# Designing an antibody Fv against a Streptomyces STAS domain-containing protein

Target sequence: MSISWSFEEPRGVAVMRVAGYLGSNAVDRFSEGFGWVAARSTGTVLLEVSELLGWSAEGEAAVLQAAAALKERERSLAVCGPGHLEATRLWTDQVHSMTVYADLDAALSAEAPSSG

Starting Fv, with heavy chain (HC) and light chain (LC) each numbered sequentially: VH: QVQLQQSDAELVKPGASVKISCKASGYTFTDYYMHWAKQKPEQGLEWIGYIDPRNGETKYNEKFKGKATLTADKSSSTAYMQLNSLTSEDSAVYFCKRTDLDHWGQGTTLTVSS VL: DIQMTQSPASLSVSVGETVTITCRASENIEDGLAWYQQKQGKSPQLLVYAASNLADGVPSRFSGSGSGTQYSLKINSLQSEDFGSYYCQHIYDLTFTFGGGTRLEIK

Computed backbone of the complex, before any changes:
Amino acid sequence: MSISWSFEEPRGVAVMRVAGYLGSNAVDRFSEGFGWVAARSTGTVLLEVSELLGWSAEGEAAVLQAAAALKERERSLAVCGPGHLEATRLWTDQVHSMTVYADLDAALSAEAPSSG
Amino acid sequence: QVQLQQSDAELVKPGASVKISCKASGYTFTDYYMHWAKQKPEQGLEWIGYIDPRNGETKYNEKFKGKATLTADKSSSTAYMQLNSLTSEDSAVYFCKRTDLDHWGQGTTLTVSS
Amino acid sequence: DIQMTQSPASLSVSVGETVTITCRASENIEDGLAWYQQKQGKSPQLLVYAASNLADGVPSRFSGSGSGTQYSLKINSLQSEDFGSYYCQHIYDLTFTFGGGTRLEIK
């Protein structure tokens, strides 16, 4: 209802794209989708947020919990395409401690396995 | 520079159909949903619906189901809205807009004259 | 759908005055609200997103505030370029309902 998400693995990197507004009404859908993506992938998960209009405090907590869950497995969550979100009061210092890329191309250039 | 360029104003007769275009440039067209809105003179804005240009999936405001049909052409980076069975109530300015908040087309004025 | 009730519908004020425009949502939208300015014959321009964050290039005399179901746009020390129409829009879910608008006119 409030968000949609999709999963791709361009150049072998897990990308979860999220669109809409990540409010309390969307946390369960986000967390279930994230769990599915994490279970199907290895390494860094890129959270592509170019279609995300913002999040509530509960939405931010869900993203931070996803990052913590990956960290327990020696993986990381990175954000790409945040656009205007970087200036919001809900784009806090805790989110800024995560790796942030300007767009998907930049994220893939940094996170894709090196070719041998 | 992101740009959404809409087609020119249309003058049409009741009962006809019209197809308004919104050509995108300055970004990857398939990365963002495209939304459409209607604004009648001296009235507020109404959301019509969106299309995911990657796969063609749409969602419509219930008020506009059957009235509006949204499509997208990836090869030309152009979104379209077709309005059917036009009446004077459809006379308005129509905007396309990326899902992010600050990129709007310039508007297309539709006049339906009896 | 979430309904947005915007007030006042119009307001006549002088340059230098302070104006407050309000929007009430029919349910909690958790700061998922944007404010727009629209000049006659132009497309809307984003002023505020996520209730309180100024868009790039927007003067600091504009501010957004509120939470839950009640939100406000405040314009301090109005300038001549600030006259026009203002709209709120919820962005909490994908139905994107707009407020009815506020026309701000020179007194």

All structures and binding outcomes here are computed predictions, not laboratory measurements.

## The contacts at target Arg89 and Glu51

Does LC Ser52→Gln compromise binding, given that the serine hydrogen-bonds to target Arg89?

No, predicted binding is intact. Glutamine keeps the bond and also rests against Arg89, while HC Arg54 loses its salt bridge to target Glu8. The starting design remains the current lead.

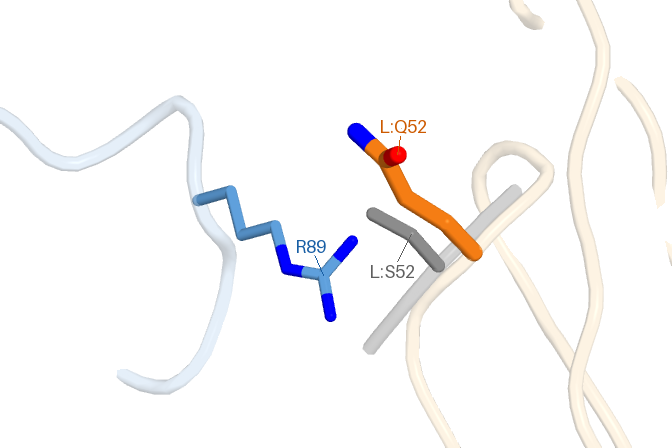
LC Ser52→Gln beside target Arg89, with the old side chain gray, the new one orange and the target blue. Dashes in these pictures mark polar contacts in a single prediction; a bond that most other predictions lack is treated as absent in the text.

HC Thr99 touches and hydrogen-bonds to target Glu51. Is the HC Thr99→Tyr design a stronger binder than the current lead?

No, it is predicted to be about equivalent and is set aside. The pose shifts and the ring meets target Gly20 and Leu53, apparently trading old contacts for comparable ones.

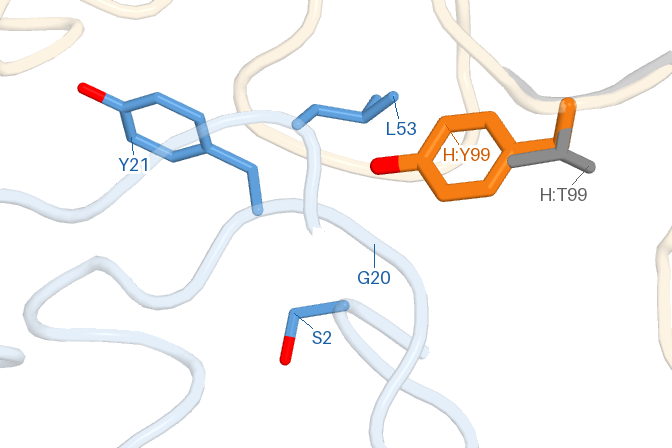
HC Thr99→Tyr with target Gly20, Tyr21 and Leu53, the old binder overlaid on the new pose.

## The loops around target Tyr21

LC Gly32 only grazes target Tyr21. What is the verdict on LC Gly32→Ala?

Neutral in the prediction, so glycine stays. The added methyl settles against Tyr21, while the backbone of HC Asp31 loses its hydrogen bond to target Arg17.

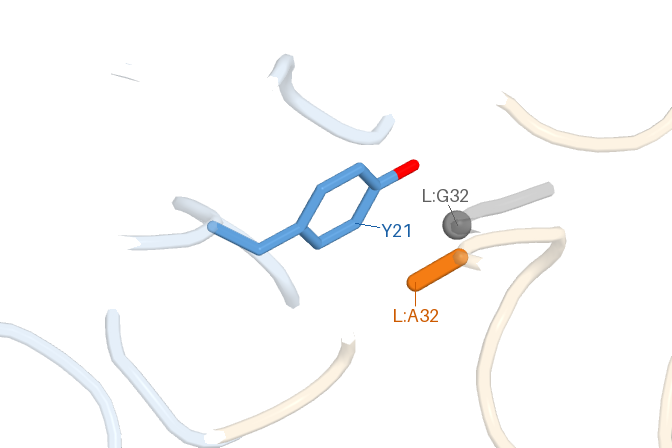
LC Gly32→Ala beside target Tyr21.

LC Ile91 lies against target Tyr21 and Leu53, and LC Asp93 against target Ser2. How would you describe the impact of LC Ile91→Trp + LC Asp93→Leu?

Strongly negative, by prediction. No reliable pose emerges. Tryptophan may be too bulky here, but neither replacement is tested alone.

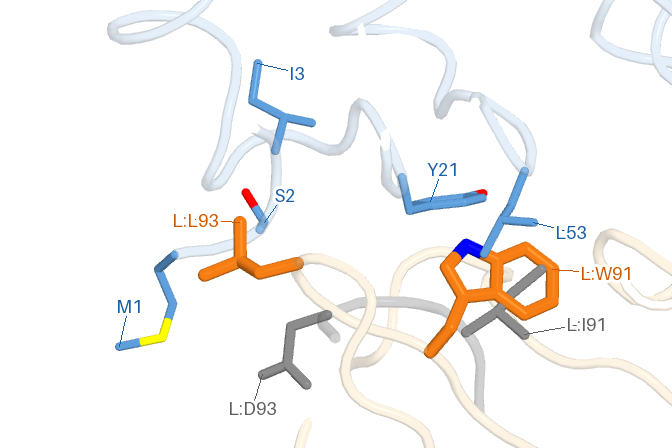
LC Ile91→Trp + LC Asp93→Leu overlaid on the earlier pose, near target Ser2, Tyr21 and Leu53.

LC Glu30 hydrogen-bonds to target Ser24 and Ser56 and, through its backbone, to Tyr21. Does LC Glu30→Thr + LC Ile91→Thr, which also replaces the isoleucine against Tyr21 and Leu53, compromise binding?

Yes, predicted binding is badly compromised, and the pose is uncertain. Threonine may be too short at LC 30, too polar at LC 91, or both.

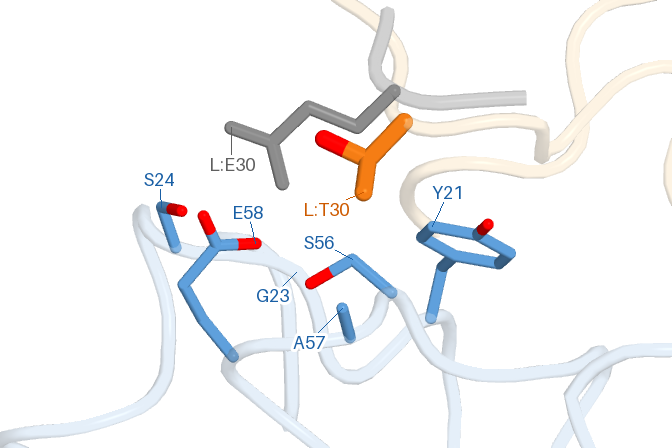
LC Glu30→Thr overlaid on the earlier pose, near target Tyr21, Ser24 and Ser56.

Besides bonding to those serines, LC Glu30 sits near the like-charged target Glu58. Does LC Glu30→Gln make a stronger binder than the current lead?

No, a far weaker one is predicted, with no dependable pose. Glutamine keeps the length and removes the charge, so the carboxylate's strength as a hydrogen-bond acceptor probably outweighs any repulsion.

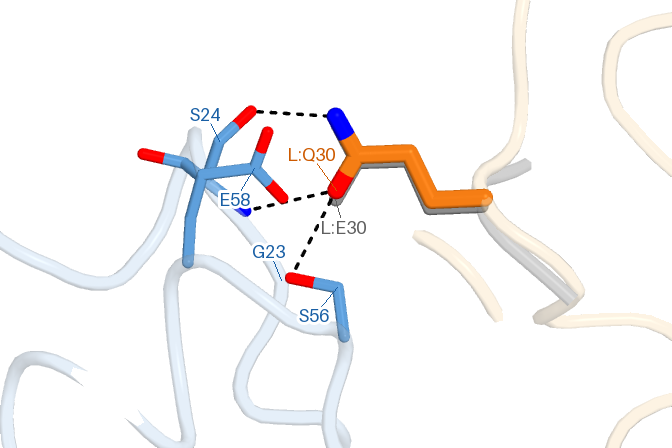
LC Glu30→Gln with target Ser24, Ser56 and Glu58.

## CDR-H1 and the light-chain loops

The HC Asp31 backbone hydrogen-bonds to target Arg17, while LC Ile91 contacts target Tyr21 and Leu53. What is the verdict on HC Asp31→Trp + LC Ile91→Gly?

Highly detrimental, as modelled. The Fv cannot be placed with confidence. Glycine removes a hydrophobic side chain and tryptophan adds bulk, and either could be responsible.

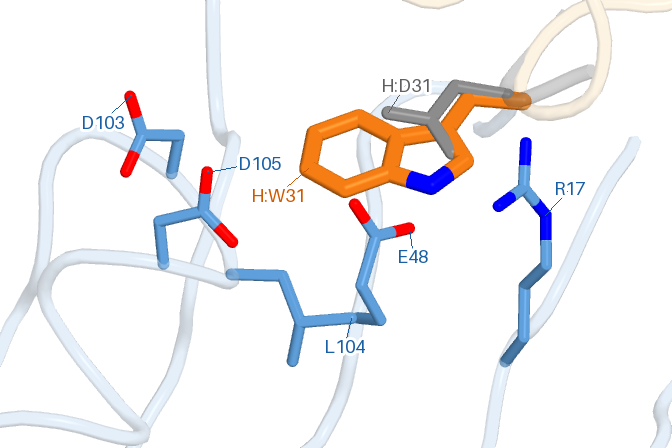
HC Asp31→Trp overlaid on the earlier pose, near target Arg17, Glu48 and Leu104.

HC Tyr32 touches target Ser50 and bonds through its backbone to Glu51, while LC Gly32 brushes target Tyr21. What impact would you expect from HC Tyr32→His + LC Gly32→Trp?

A very negative one is predicted, without a trustworthy pose. Crowding at LC 32 is plausible, though the histidine may contribute.

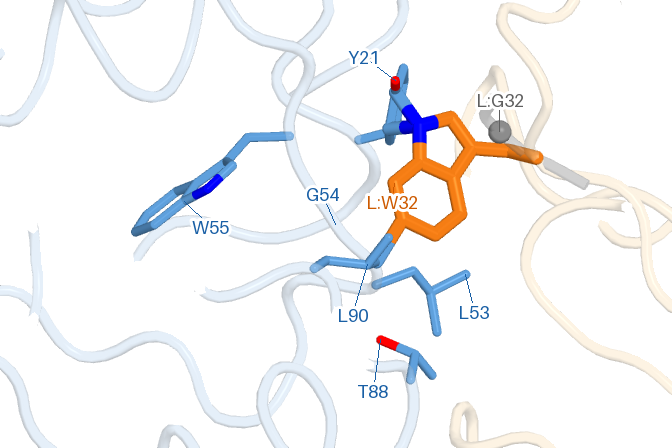
LC Gly32→Trp with target Tyr21, Leu53 and Trp55.

LC Asp31 forms a salt bridge with target Arg89, while LC Tyr92 leans on target Tyr21 and hydrogen-bonds to Asn25. Does LC Asp31→Trp + LC Tyr92→Ser compromise binding?

Yes, severely in the prediction, leaving the pose unresolved. Losing the charge, the aromatic ring or both could explain it.

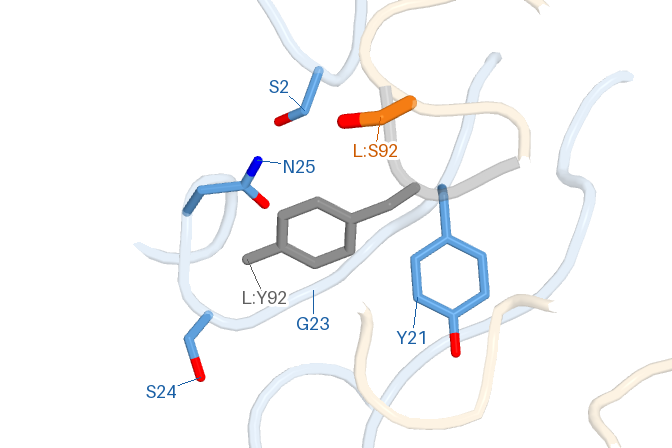
LC Tyr92→Ser overlaid on the earlier pose, near target Tyr21 and Asn25.

HC Tyr33 contacts target Ala19 and Glu51, its backbone bonding to the latter. Is the HC Tyr33→His design a stronger binder than the current lead?

Yes, it is predicted to be stronger and becomes the current lead. Histidine keeps the Glu51 contacts but leaves Ala19, and LC Leu94 reaches target Ser2. HC Tyr32 and HC Thr99 lose hydrogen bonds to Glu51, and HC Arg54 its bridge to target Glu8. A smaller polar ring may suit the acidic neighbor, but the contacts alone do not explain the gain.

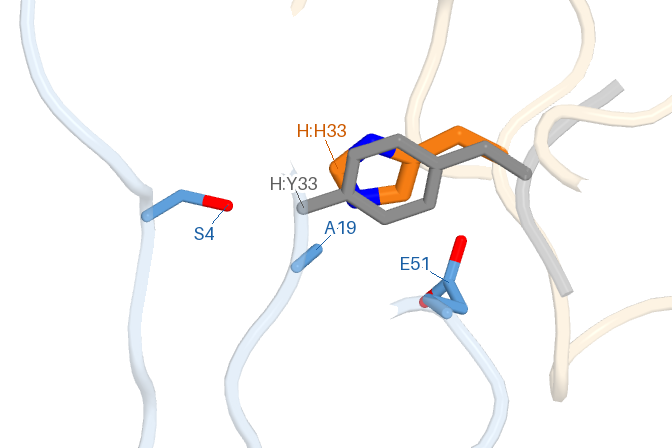
HC Tyr33→His with target Ser4, Ala19 and Glu51.

## The patch at target Tyr21 and Leu53

HC Asp100 scarcely reaches target Leu53, and the LC Gly32 backbone now hydrogen-bonds to target Tyr21. What is the verdict on HC Asp100→Val + LC Gly32→Tyr?

Very detrimental to predicted binding, with no clear placement. A large ring at LC 32 is again suspect, although losing the aspartate could also matter.

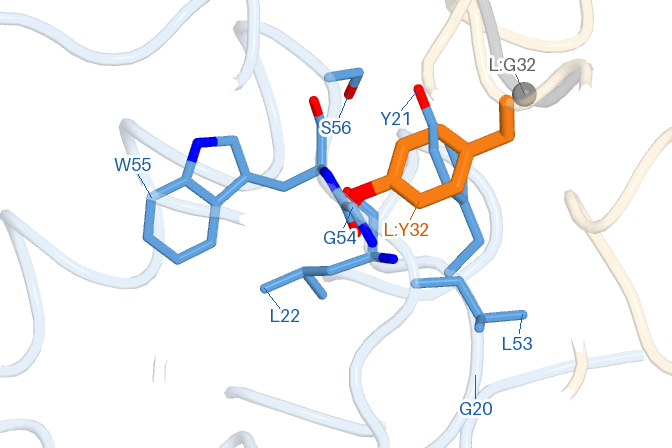
LC Gly32→Tyr overlaid on the earlier pose, near target Tyr21, Leu53 and Trp55.

LC Gly32 bonds to target Tyr21, and LC Ile91 touches both that ring and Leu53. How would you describe the impact of LC Gly32→Ala + LC Ile91→Val?

Positive, by prediction, and both replacements join HC His33 in the current lead. Alanine lies against Tyr21, while valine keeps only Leu53. HC Thr99 regains its bond to target Glu51, and LC Tyr92 loses its bond to the target Asn25 backbone. A smaller residue at LC 91 may make room for alanine. However, alanine's neutral result came in an earlier design and valine is never tested alone, so neither earns sole credit.

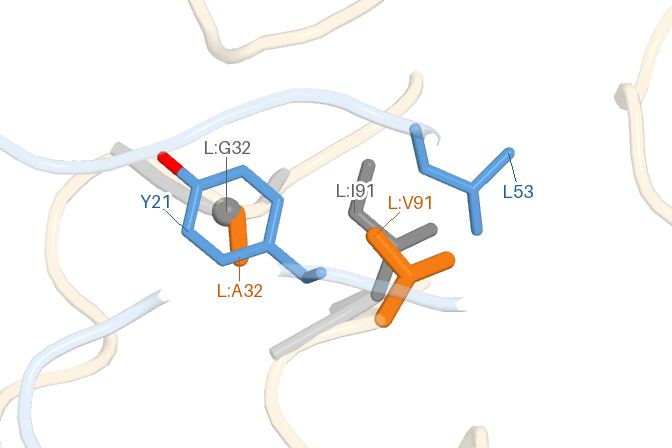
LC Gly32→Ala + LC Ile91→Val with target Tyr21 and Leu53.

LC Asp31 now only skims target Tyr21, while LC Ala32 rests on it. Does LC Asp31→Phe + LC Ala32→Tyr compromise binding?

Yes, predicted binding falls sharply and no convincing pose forms. This fits limited room at LC 32, but phenylalanine may share the blame.

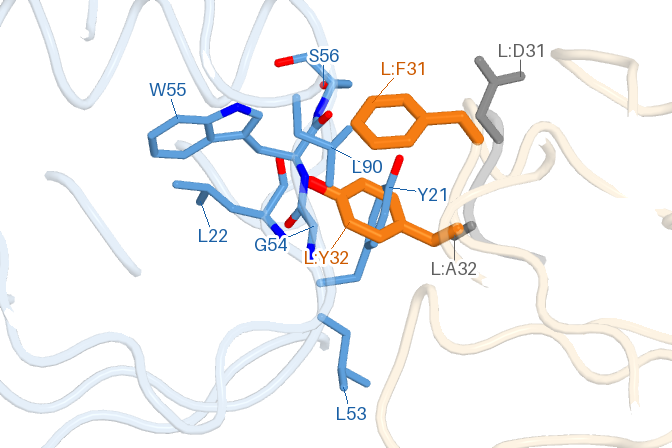
LC Asp31→Phe + LC Ala32→Tyr overlaid on the earlier pose, near target Tyr21, Leu53 and Trp55.

Given the aspartate's slight contact with target Tyr21, does LC Asp31→Met make a stronger binder than the current lead?

No, it is predicted to be much weaker. Methionine also just skims Tyr21, while HC Arg54 loses a salt bridge to target Glu51 and LC Leu94 leaves target Ser2. Local contacts do not explain the drop; aspartate may help through its charge or by shaping the loop.

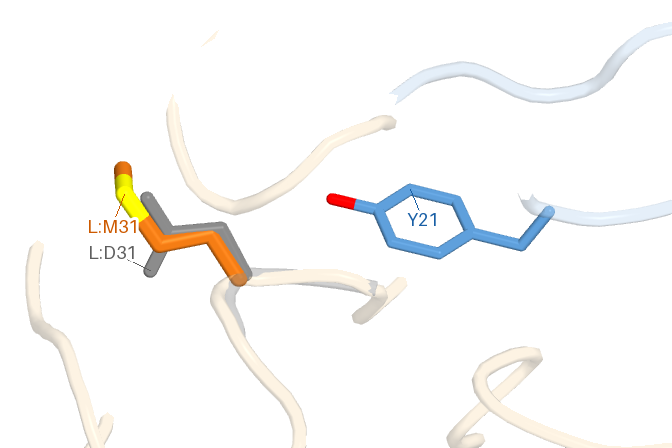
LC Asp31→Met beside target Tyr21.

## Around target Glu51 and His84

HC His33 touches and hydrogen-bonds to target Glu51, while LC Asp93 lightly meets target Met1, Ser2 and Asn25. What is the verdict on HC His33→Tyr + LC Asp93→Asn?

Highly detrimental, as computed. Tyrosine recovers target Ala19 but lacks histidine's side-chain bond to Glu51, and HC Arg54 switches its salt bridge from Glu51 to target Glu8. This agrees with a preference for histidine, though asparagine's effect is not separated.

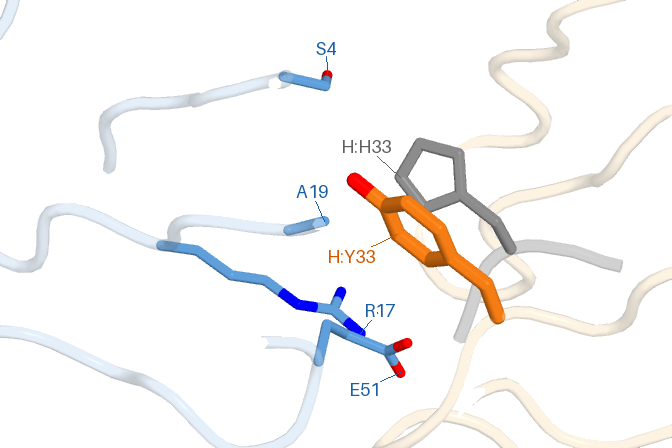
HC His33→Tyr with target Arg17, Ala19 and Glu51.

Framework residue LC Tyr49 lies against target His84 and Thr88 and bonds to the His84 backbone. How would you describe the impact of LC Tyr49→Gln?

Negligible in the prediction, so tyrosine stays. Glutamine makes only glancing contacts, LC Glu30 loses its bond to target Ser56, and LC Leu94 gains target Ile3. The ring appears dispensable.

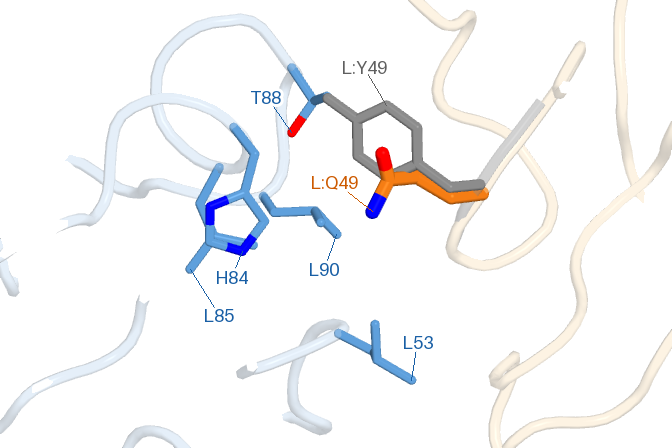
LC Tyr49→Gln with target Leu53, His84, Thr88 and Leu90.

## The whole interface

The best design carries HC Tyr33→His + LC Gly32→Ala + LC Ile91→Val. It is predicted to bind far better than the start, with a confidently modelled interface.

Final sequence: VH: QVQLQQSDAELVKPGASVKISCKASGYTFTDYHMHWAKQKPEQGLEWIGYIDPRNGETKYNEKFKGKATLTADKSSSTAYMQLNSLTSEDSAVYFCKRTDLDHWGQGTTLTVSS VL: DIQMTQSPASLSVSVGETVTITCRASENIEDALAWYQQKQGKSPQLLVYAASNLADGVPSRFSGSGSGTQYSLKINSLQSEDFGSYYCQHVYDLTFTFGGGTRLEIK

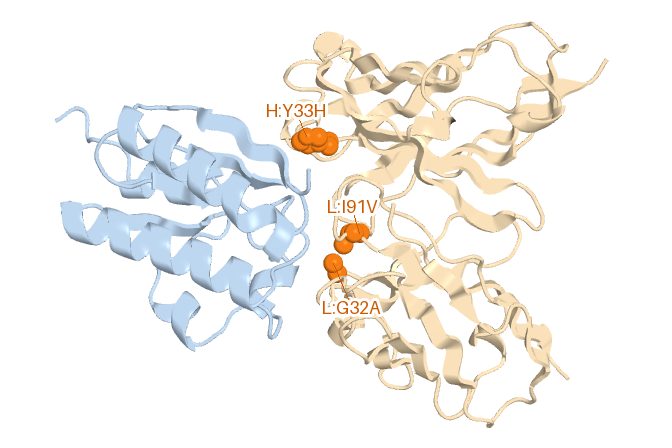
The final complex, with the target pale blue, the binder pale orange and the replaced side chains as orange spheres.

The predictions favor polar partners around target Glu51, particularly HC His33, accompanied by HC Arg54 and HC Thr99. At target Tyr21 and Leu53, they favor compact nonpolar side chains, LC Ala32 and LC Val91, alongside LC Tyr92 and HC Leu101. They also favor keeping LC Glu30 facing target Ser24 and Ser56, and LC Asp31 despite its sparse contacts.

LC 49, LC 52 and HC 99 each tolerate the replacement tried. The predictions argue most directly against removing the acids at LC 30 and LC 31. On the evidence of paired replacements only, they also discourage large rings at LC 32 and tryptophan, threonine or glycine at LC 91.